Side-chain choices in a nanobody against tagatose-bisphosphate aldolase

The target is a tagatose-bisphosphate aldolase from Bacillota. Its site spans several strands, neighbouring loops and a short helix, and mixes aromatic, aliphatic and charged side chains.

Target sequence: MKRENDGERTMWKWFRKKRITDGEIELILSGTSKDPDPEGWGNTFLYDILELKTGKIIGRCDLRLGNTKTLYIGGNIGYTVYVPYRGKHTAAKACKLLFDVARGFGVKQLIITCNPDNLASYRTCELAGCTLKEIVPVPLDHELYLQGDRYKAIFIKNLVESTD

Starting nanobody: QVQLVESGGGLVQVGGSLRLSCVVSGSVSSLGWMGWYRQAPGKRREMVADIFILGNAFYAGSVKGRFTISRDNAKKTSYLQMNNVKPEDTGVYYCRLSGDGDYWGQGTQVTVSS

Folding the sequences together gives this model.
């Protein structure tokens, strides 16, 4: 299934070319990356968040595939909605779209993290349907500790994969 | 008013090295992602490297192992170390800040000559 020729397409190639949209926003692939460290950030897909009504880029998000200690603190998903466009649950909508992308890779579970006092991100995780697992201290040698972060809320999203 | 100023571009010989810097001036509430993009003549702009506030870095396959992105959050600066440059690396390099908004620099020319 990974070979290509003129008359065949792989499932992952079709999956990667699908429009990722809920009719209000669309995720536009802007880059990919592979972390060579097997305990690092894994394979990452970087997206711009396009607002379909206006044609404007209103934020960014990313999906990091892997199950490492680095990802437990940093999460499988990152997102930012730019300040002028906040207040419309866009981050939660982007997360739900990324859950579908992850299901297409056969992923069974994702981790999303935020500082517990970041109420907007905490709310985003709840609206996306994630379940709080625990709140853990940020390791002393982590960049975020040096920047003043002391705890991360670890949210779990179980991707109950049904055979299509 | 947020401005991004690139520096360090110029002419470099094939196989050589160059270091780009991008300084963010003005008030931003979040430094989020700081990235480098490039546009070669006749091509679309493409991501070269991107680094999240947590320090995790992401690279295009064409530059992995040769380029290194880093950031200094206290100075609101990102750096792109370009090693073992190739003719294909020629183009205008733009820094990008995706924090409390989406900001782009004016670009700095990098030309790789034989």

All structures and binding effects here are computed predictions, with no experimental measurement behind them. Numbering is sequential along each chain, not an antibody scheme. Each variant is built on and compared with the incumbent, the best design so far. Mutated residues belong to the nanobody, and the residues they touch belong to the target.

Variant 1. Phe52 to Asp in CDR2 accompanies Asp102 to Glu in CDR3. Phe52 has no steady contact, and Asp102 rests against Tyr82. The pair is predicted to be severely damaging. No reliable binding mode emerges, and the old contacts do not explain why.

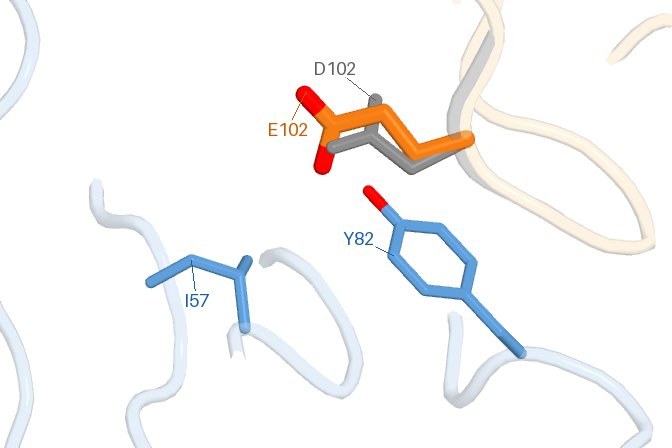
Asp102 to Glu near target Ile57 and Tyr82, with the old side chain gray, the new one orange and target residues blue. In every panel, a dashed line is a polar contact in that particular model; only those that persist from model to model count as bonds in the text.

Variant 2. Asp50 to Lys in CDR2 is combined with Ser98 to Ala in CDR3. Asp50 forms a salt bridge with Arg60, while Ser98 hydrogen-bonds to Arg60 and touches Tyr82. The predicted damage is large, and the complex cannot be placed with confidence. Lysine would bring positive charge to an arginine, and alanine lacks the hydroxyl, so either could be responsible.

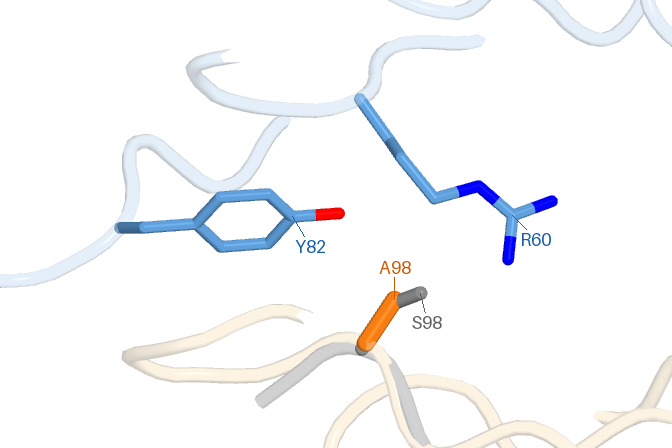
Ser98 to Ala beside target Arg60 and Tyr82.

Variant 3. Gly55 to Ser in CDR2 joins Asp102 to Glu. Gly55 has no lasting partner, and Asp102 lies against Tyr82. Together they are predicted to be advantageous, and both enter the incumbent. Ser55 grazes Gln147, while Glu102 reaches Ile57 and hydrogen-bonds to Tyr82, although the nanobody's Ser98 loses Arg60. Glutamate's extra reach may help, but the credit cannot be divided. Its presence here casts suspicion on Asp52 in variant 1.

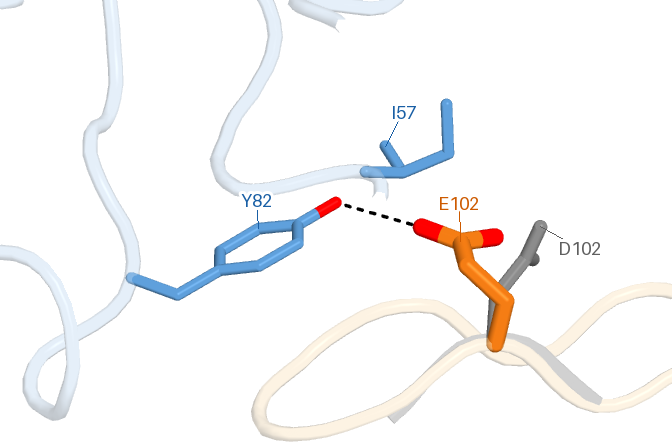
Asp102 to Glu with target Ile57 and Tyr82.

Variant 4. The mutations are Asn56 to Gln in CDR2 and Asp100 to Trp in CDR3. Asn56 only brushes Trp41, Glu143 and Gln147, and Asp100 contacts Pro84. This combination is predicted to be strongly damaging and yields no dependable pose. Both side chains grow, so crowding is possible at either position.

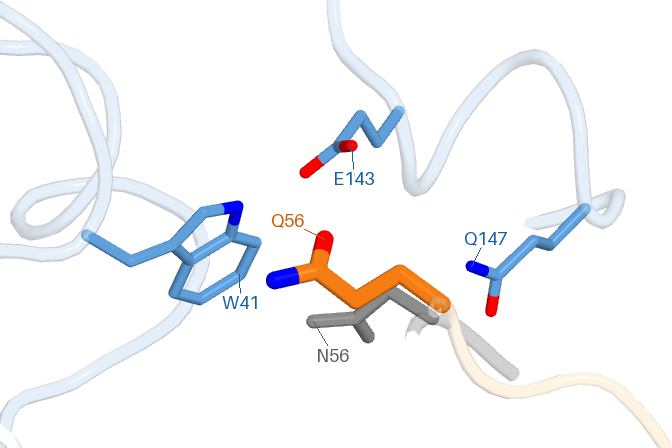
Asn56 to Gln among target Trp41, Glu143 and Gln147.

Variant 5. Asn56 to Leu alone replaces the amide that skims Trp41, Glu143 and Gln147. The prediction is advantageous, and Leu56 is carried forward. Leucine packs against Trp41 and Thr44, and the pose shifts, bringing the nanobody's Ile53 onto Trp41 and Glu143 while its Met47 loses contact. The indole and the threonine methyl probably suit a hydrocarbon better than an amide, which is costly to strip of water.

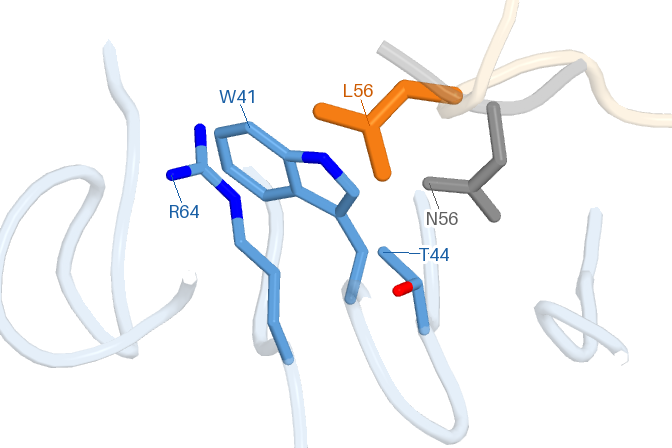
Asn56 to Leu near target Trp41, Thr44 and Arg64.

Variant 6. Ser55 to Gly is paired with Ser98 to Ala. Ser55 now touches Trp41 and hydrogen-bonds to Glu143; Ser98 touches Arg60 and hydrogen-bonds to Tyr82. Removing both hydroxyls is predicted to be very damaging, leaving the pose unresolved. Lost hydrogen bonds are a plausible cause. Ala98 also appears in variant 2, but neither case isolates it.

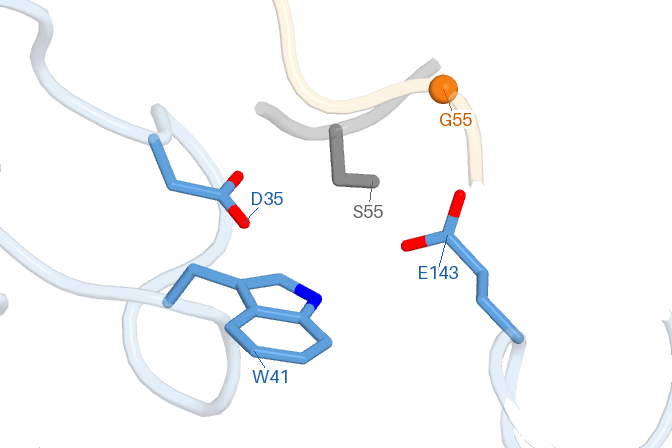
Ser55 to Gly with target Asp35, Trp41 and Glu143.

Variant 7. Trp33 to Ile in CDR1 comes with Leu56 to Ala. Trp33 lies on Leu46, and Leu56 on Trp41 and Thr44. Severe damage is predicted, with no convincing placement of the nanobody. Both mutations shrink nonpolar side chains, which likely leaves gaps in the packing.

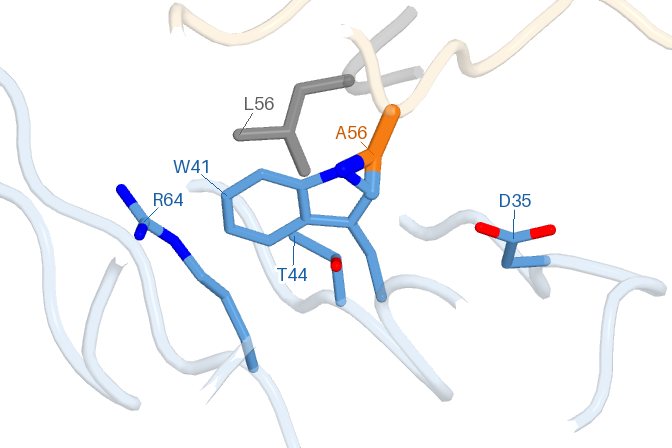
Leu56 to Ala near target Asp35, Trp41, Thr44 and Arg64.

Variant 8. Ile53 to Ser in CDR2 accompanies Asp100 to Val. Ile53 contacts Trp41, Glu143 and Gln147, while Asp100 has a backbone hydrogen bond with Val83 and a salt bridge with Arg86. The pair is predicted to be advantageous and joins the incumbent. Ser53 hydrogen-bonds to Trp41, and Val100 engages Arg86 through its backbone. As the pose shifts, the nanobody's Ser30 bonds to the target's Asp149, and its Leu31 pairs backbones with Gln147. These new CDR1 contacts may more than repay the lost salt bridge.

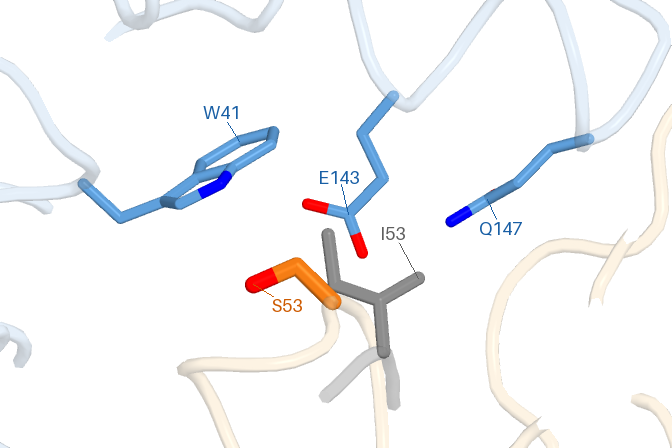
Ile53 to Ser among target Trp41, Glu143 and Gln147.

Variant 9. Phe58 to Tyr adds a hydroxyl to the CDR2 ring that covers Gly31, Thr32, Ser33, Thr44 and Leu46. It is predicted to be strongly damaging. Tyr58 touches Leu46 and Arg60 and hydrogen-bonds to Asp62, but leaves its other partners, and the nanobody's Gly32 loses its bond to Gln147. Accommodating the hydroxyl seems to cost more than the new hydrogen bond returns.

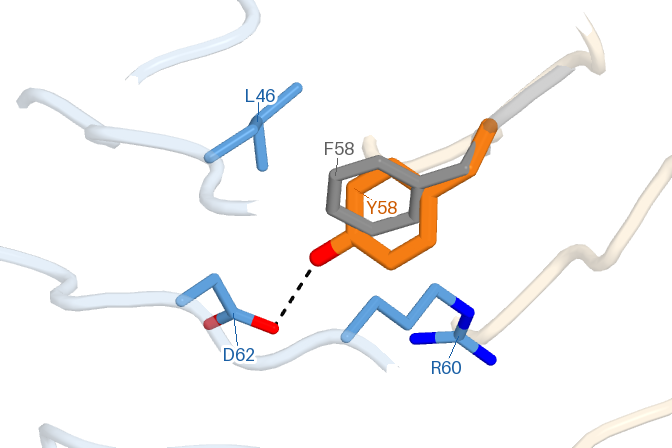
Phe58 to Tyr with target Leu46, Arg60 and Asp62.

Variant 10. Ser53 to Ile restores the original residue in place of the serine bonded to Trp41. The reversal is predicted to be damaging. Ile53 again touches Trp41, Glu143 and Gln147, but offers no side-chain hydrogen bond, and the nanobody's Leu31 and Arg71 stop packing against Gln147. This comparison isolates a benefit of serine, whose small size probably lets the nanobody settle against the helix.

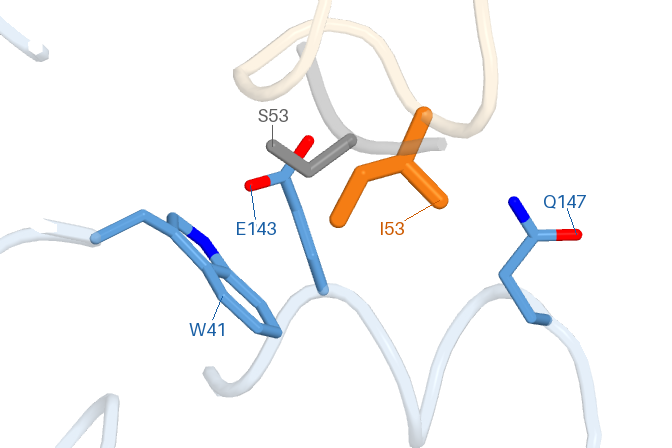
Ser53 to Ile beside target Trp41, Glu143 and Gln147.

Variant 11. Ser53 to Ile and Phe58 to Tyr are combined, altering both the bond to Trp41 and the ring spanning Gly31 to Ser33, Thr44 and Leu46. The predicted effect is heavily damaging. Ile53 regains its earlier partners, and Tyr58 keeps the ring's contacts while bonding to Asp62. However, the pose moves and CDR1 loses its bonds to Gln147 and Asp149. Both tyrosine variants thus weaken CDR1's modelled hold on the helix, suggesting a cost away from the ring itself.

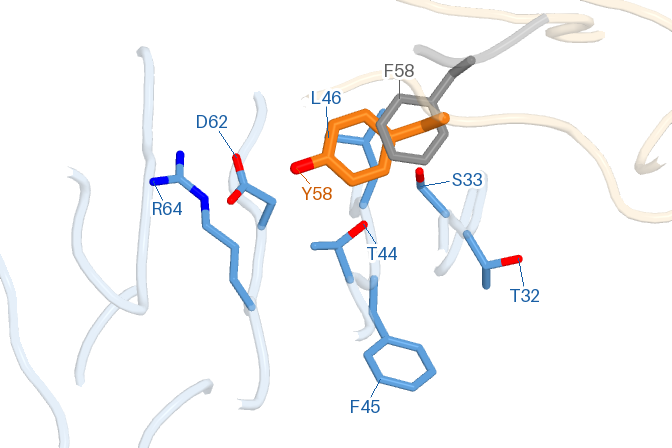
Phe58 to Tyr near target Thr32, Ser33, Thr44, Leu46, Asp62 and Arg64.

Variant 12. Glu102 to Leu changes a side chain that now leans on Val83. This is predicted to be damaging. Leu102 finds no steady partner, even with valine nearby. Glutamate's longer, flexible chain may better suit this edge of the interface.

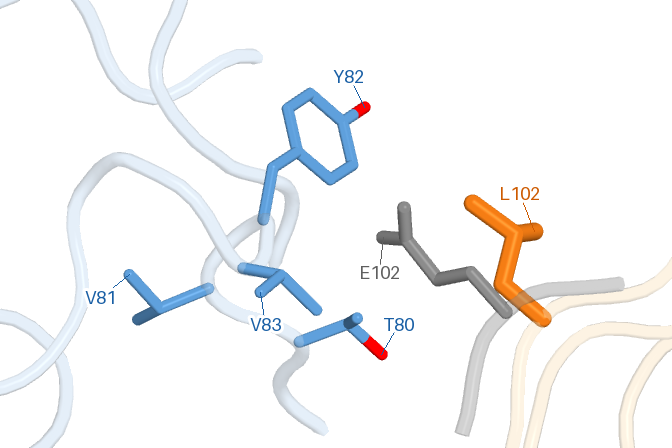
Glu102 to Leu alongside target Thr80, Val81, Tyr82 and Val83.

Variant 13. Leu56 to Tyr is made with Arg96 to Val in CDR3. Leu56 contacts Thr44, and Arg96 sits close to the like charge of Arg60. The pair is predicted to be severely damaging, and no trustworthy pose remains. Any relief of repulsion is apparently outweighed: tyrosine may be too bulky, or Arg96 may support its own loop.

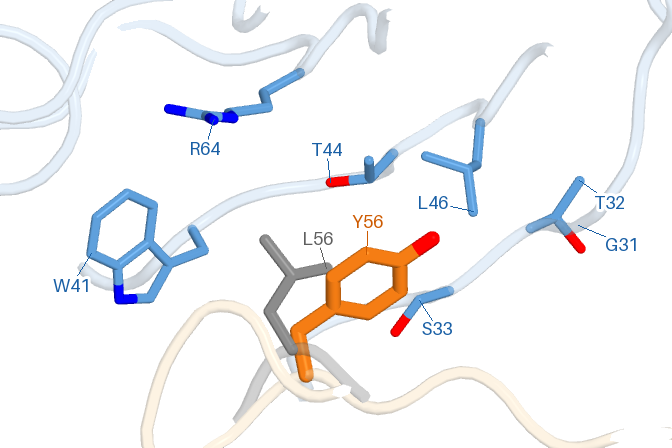
Leu56 to Tyr near target Gly31, Thr32, Ser33, Trp41, Thr44, Leu46 and Arg64.

Variant 14. Ser53 to Asn exchanges the hydroxyl bonded to Trp41 for an amide. Large damage is predicted, with no settled binding mode. Polarity alone seems insufficient here. Since both asparagine and isoleucine fall short of serine, size and hydrogen-bond geometry probably matter.

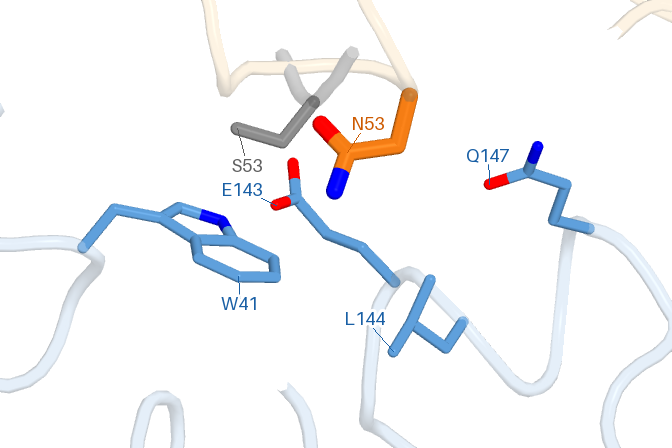
Ser53 to Asn with target Trp41, Glu143, Leu144 and Gln147.

Variant 15. Phe52 to Arg accompanies Ser53 to Ile. Phe52 now nestles against Trp41 and Leu144, with its backbone bonded to Gln147, and Ser53 bonds to Trp41. These mutations are predicted to be very damaging, and the pose becomes uncertain. Ile53 alone is less harmful, so arginine likely adds to the loss by putting charge on a nonpolar patch.

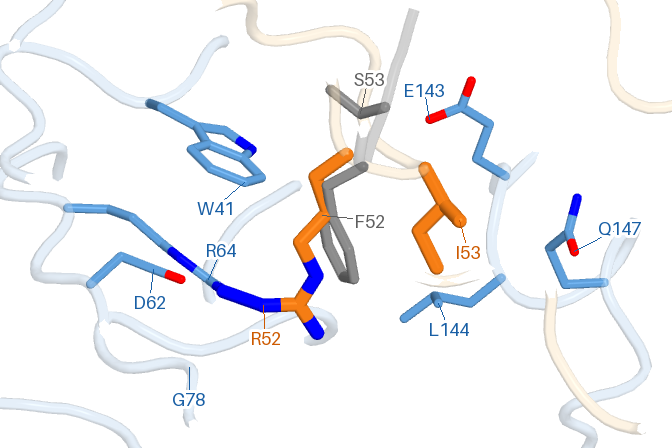
Phe52 to Arg and Ser53 to Ile near target Trp41, Asp62, Arg64, Glu143, Leu144 and Gln147.

The best design is variant 8, carrying Ile53 to Ser, Gly55 to Ser, Asn56 to Leu, Asp100 to Val and Asp102 to Glu. It is predicted to be far better than the start, although its modelled interface is only moderately certain.

Final nanobody: QVQLVESGGGLVQVGGSLRLSCVVSGSVSSLGWMGWYRQAPGKRREMVADIFSLSLAFYAGSVKGRFTISRDNAKKTSYLQMNNVKPEDTGVYYCRLSGVGEYWGQGTQVTVSS

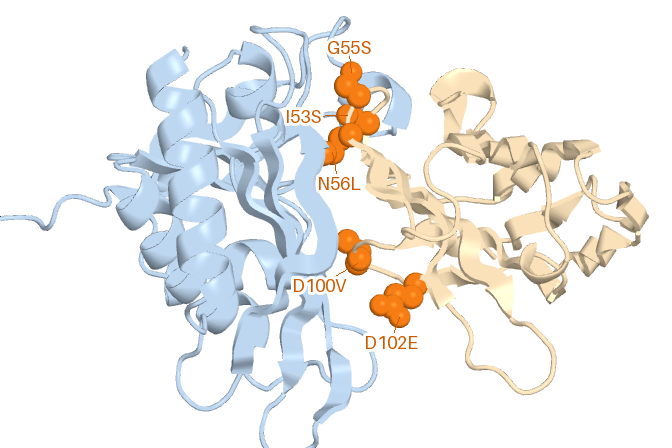
The final complex, with the target pale blue, the nanobody pale orange and side chains that differ from the start as orange spheres.

The predictions favor an interface centred on CDR2. The clearest preferences are a small hydroxyl at nanobody position 53 for the target's Trp41, leucine at 56 beside Thr44, and phenylalanine at 58 over the strands bearing Ser33 and Leu46. Glutamate is preferred to leucine at 102. The model also has CDR1 hydrogen-bonding to Gln147 and Asp149, and the CDR3 backbone to Arg86.

Paired mutations give weaker support for keeping the nanobody's aromatic Trp33 and Phe52, its Asp50 opposite the target's Arg60, and its Ser55 and Ser98. The predictions argue against larger side chains at 53, a ring hydroxyl at 58 and, more tentatively, charge at 52 or positive charge at 50.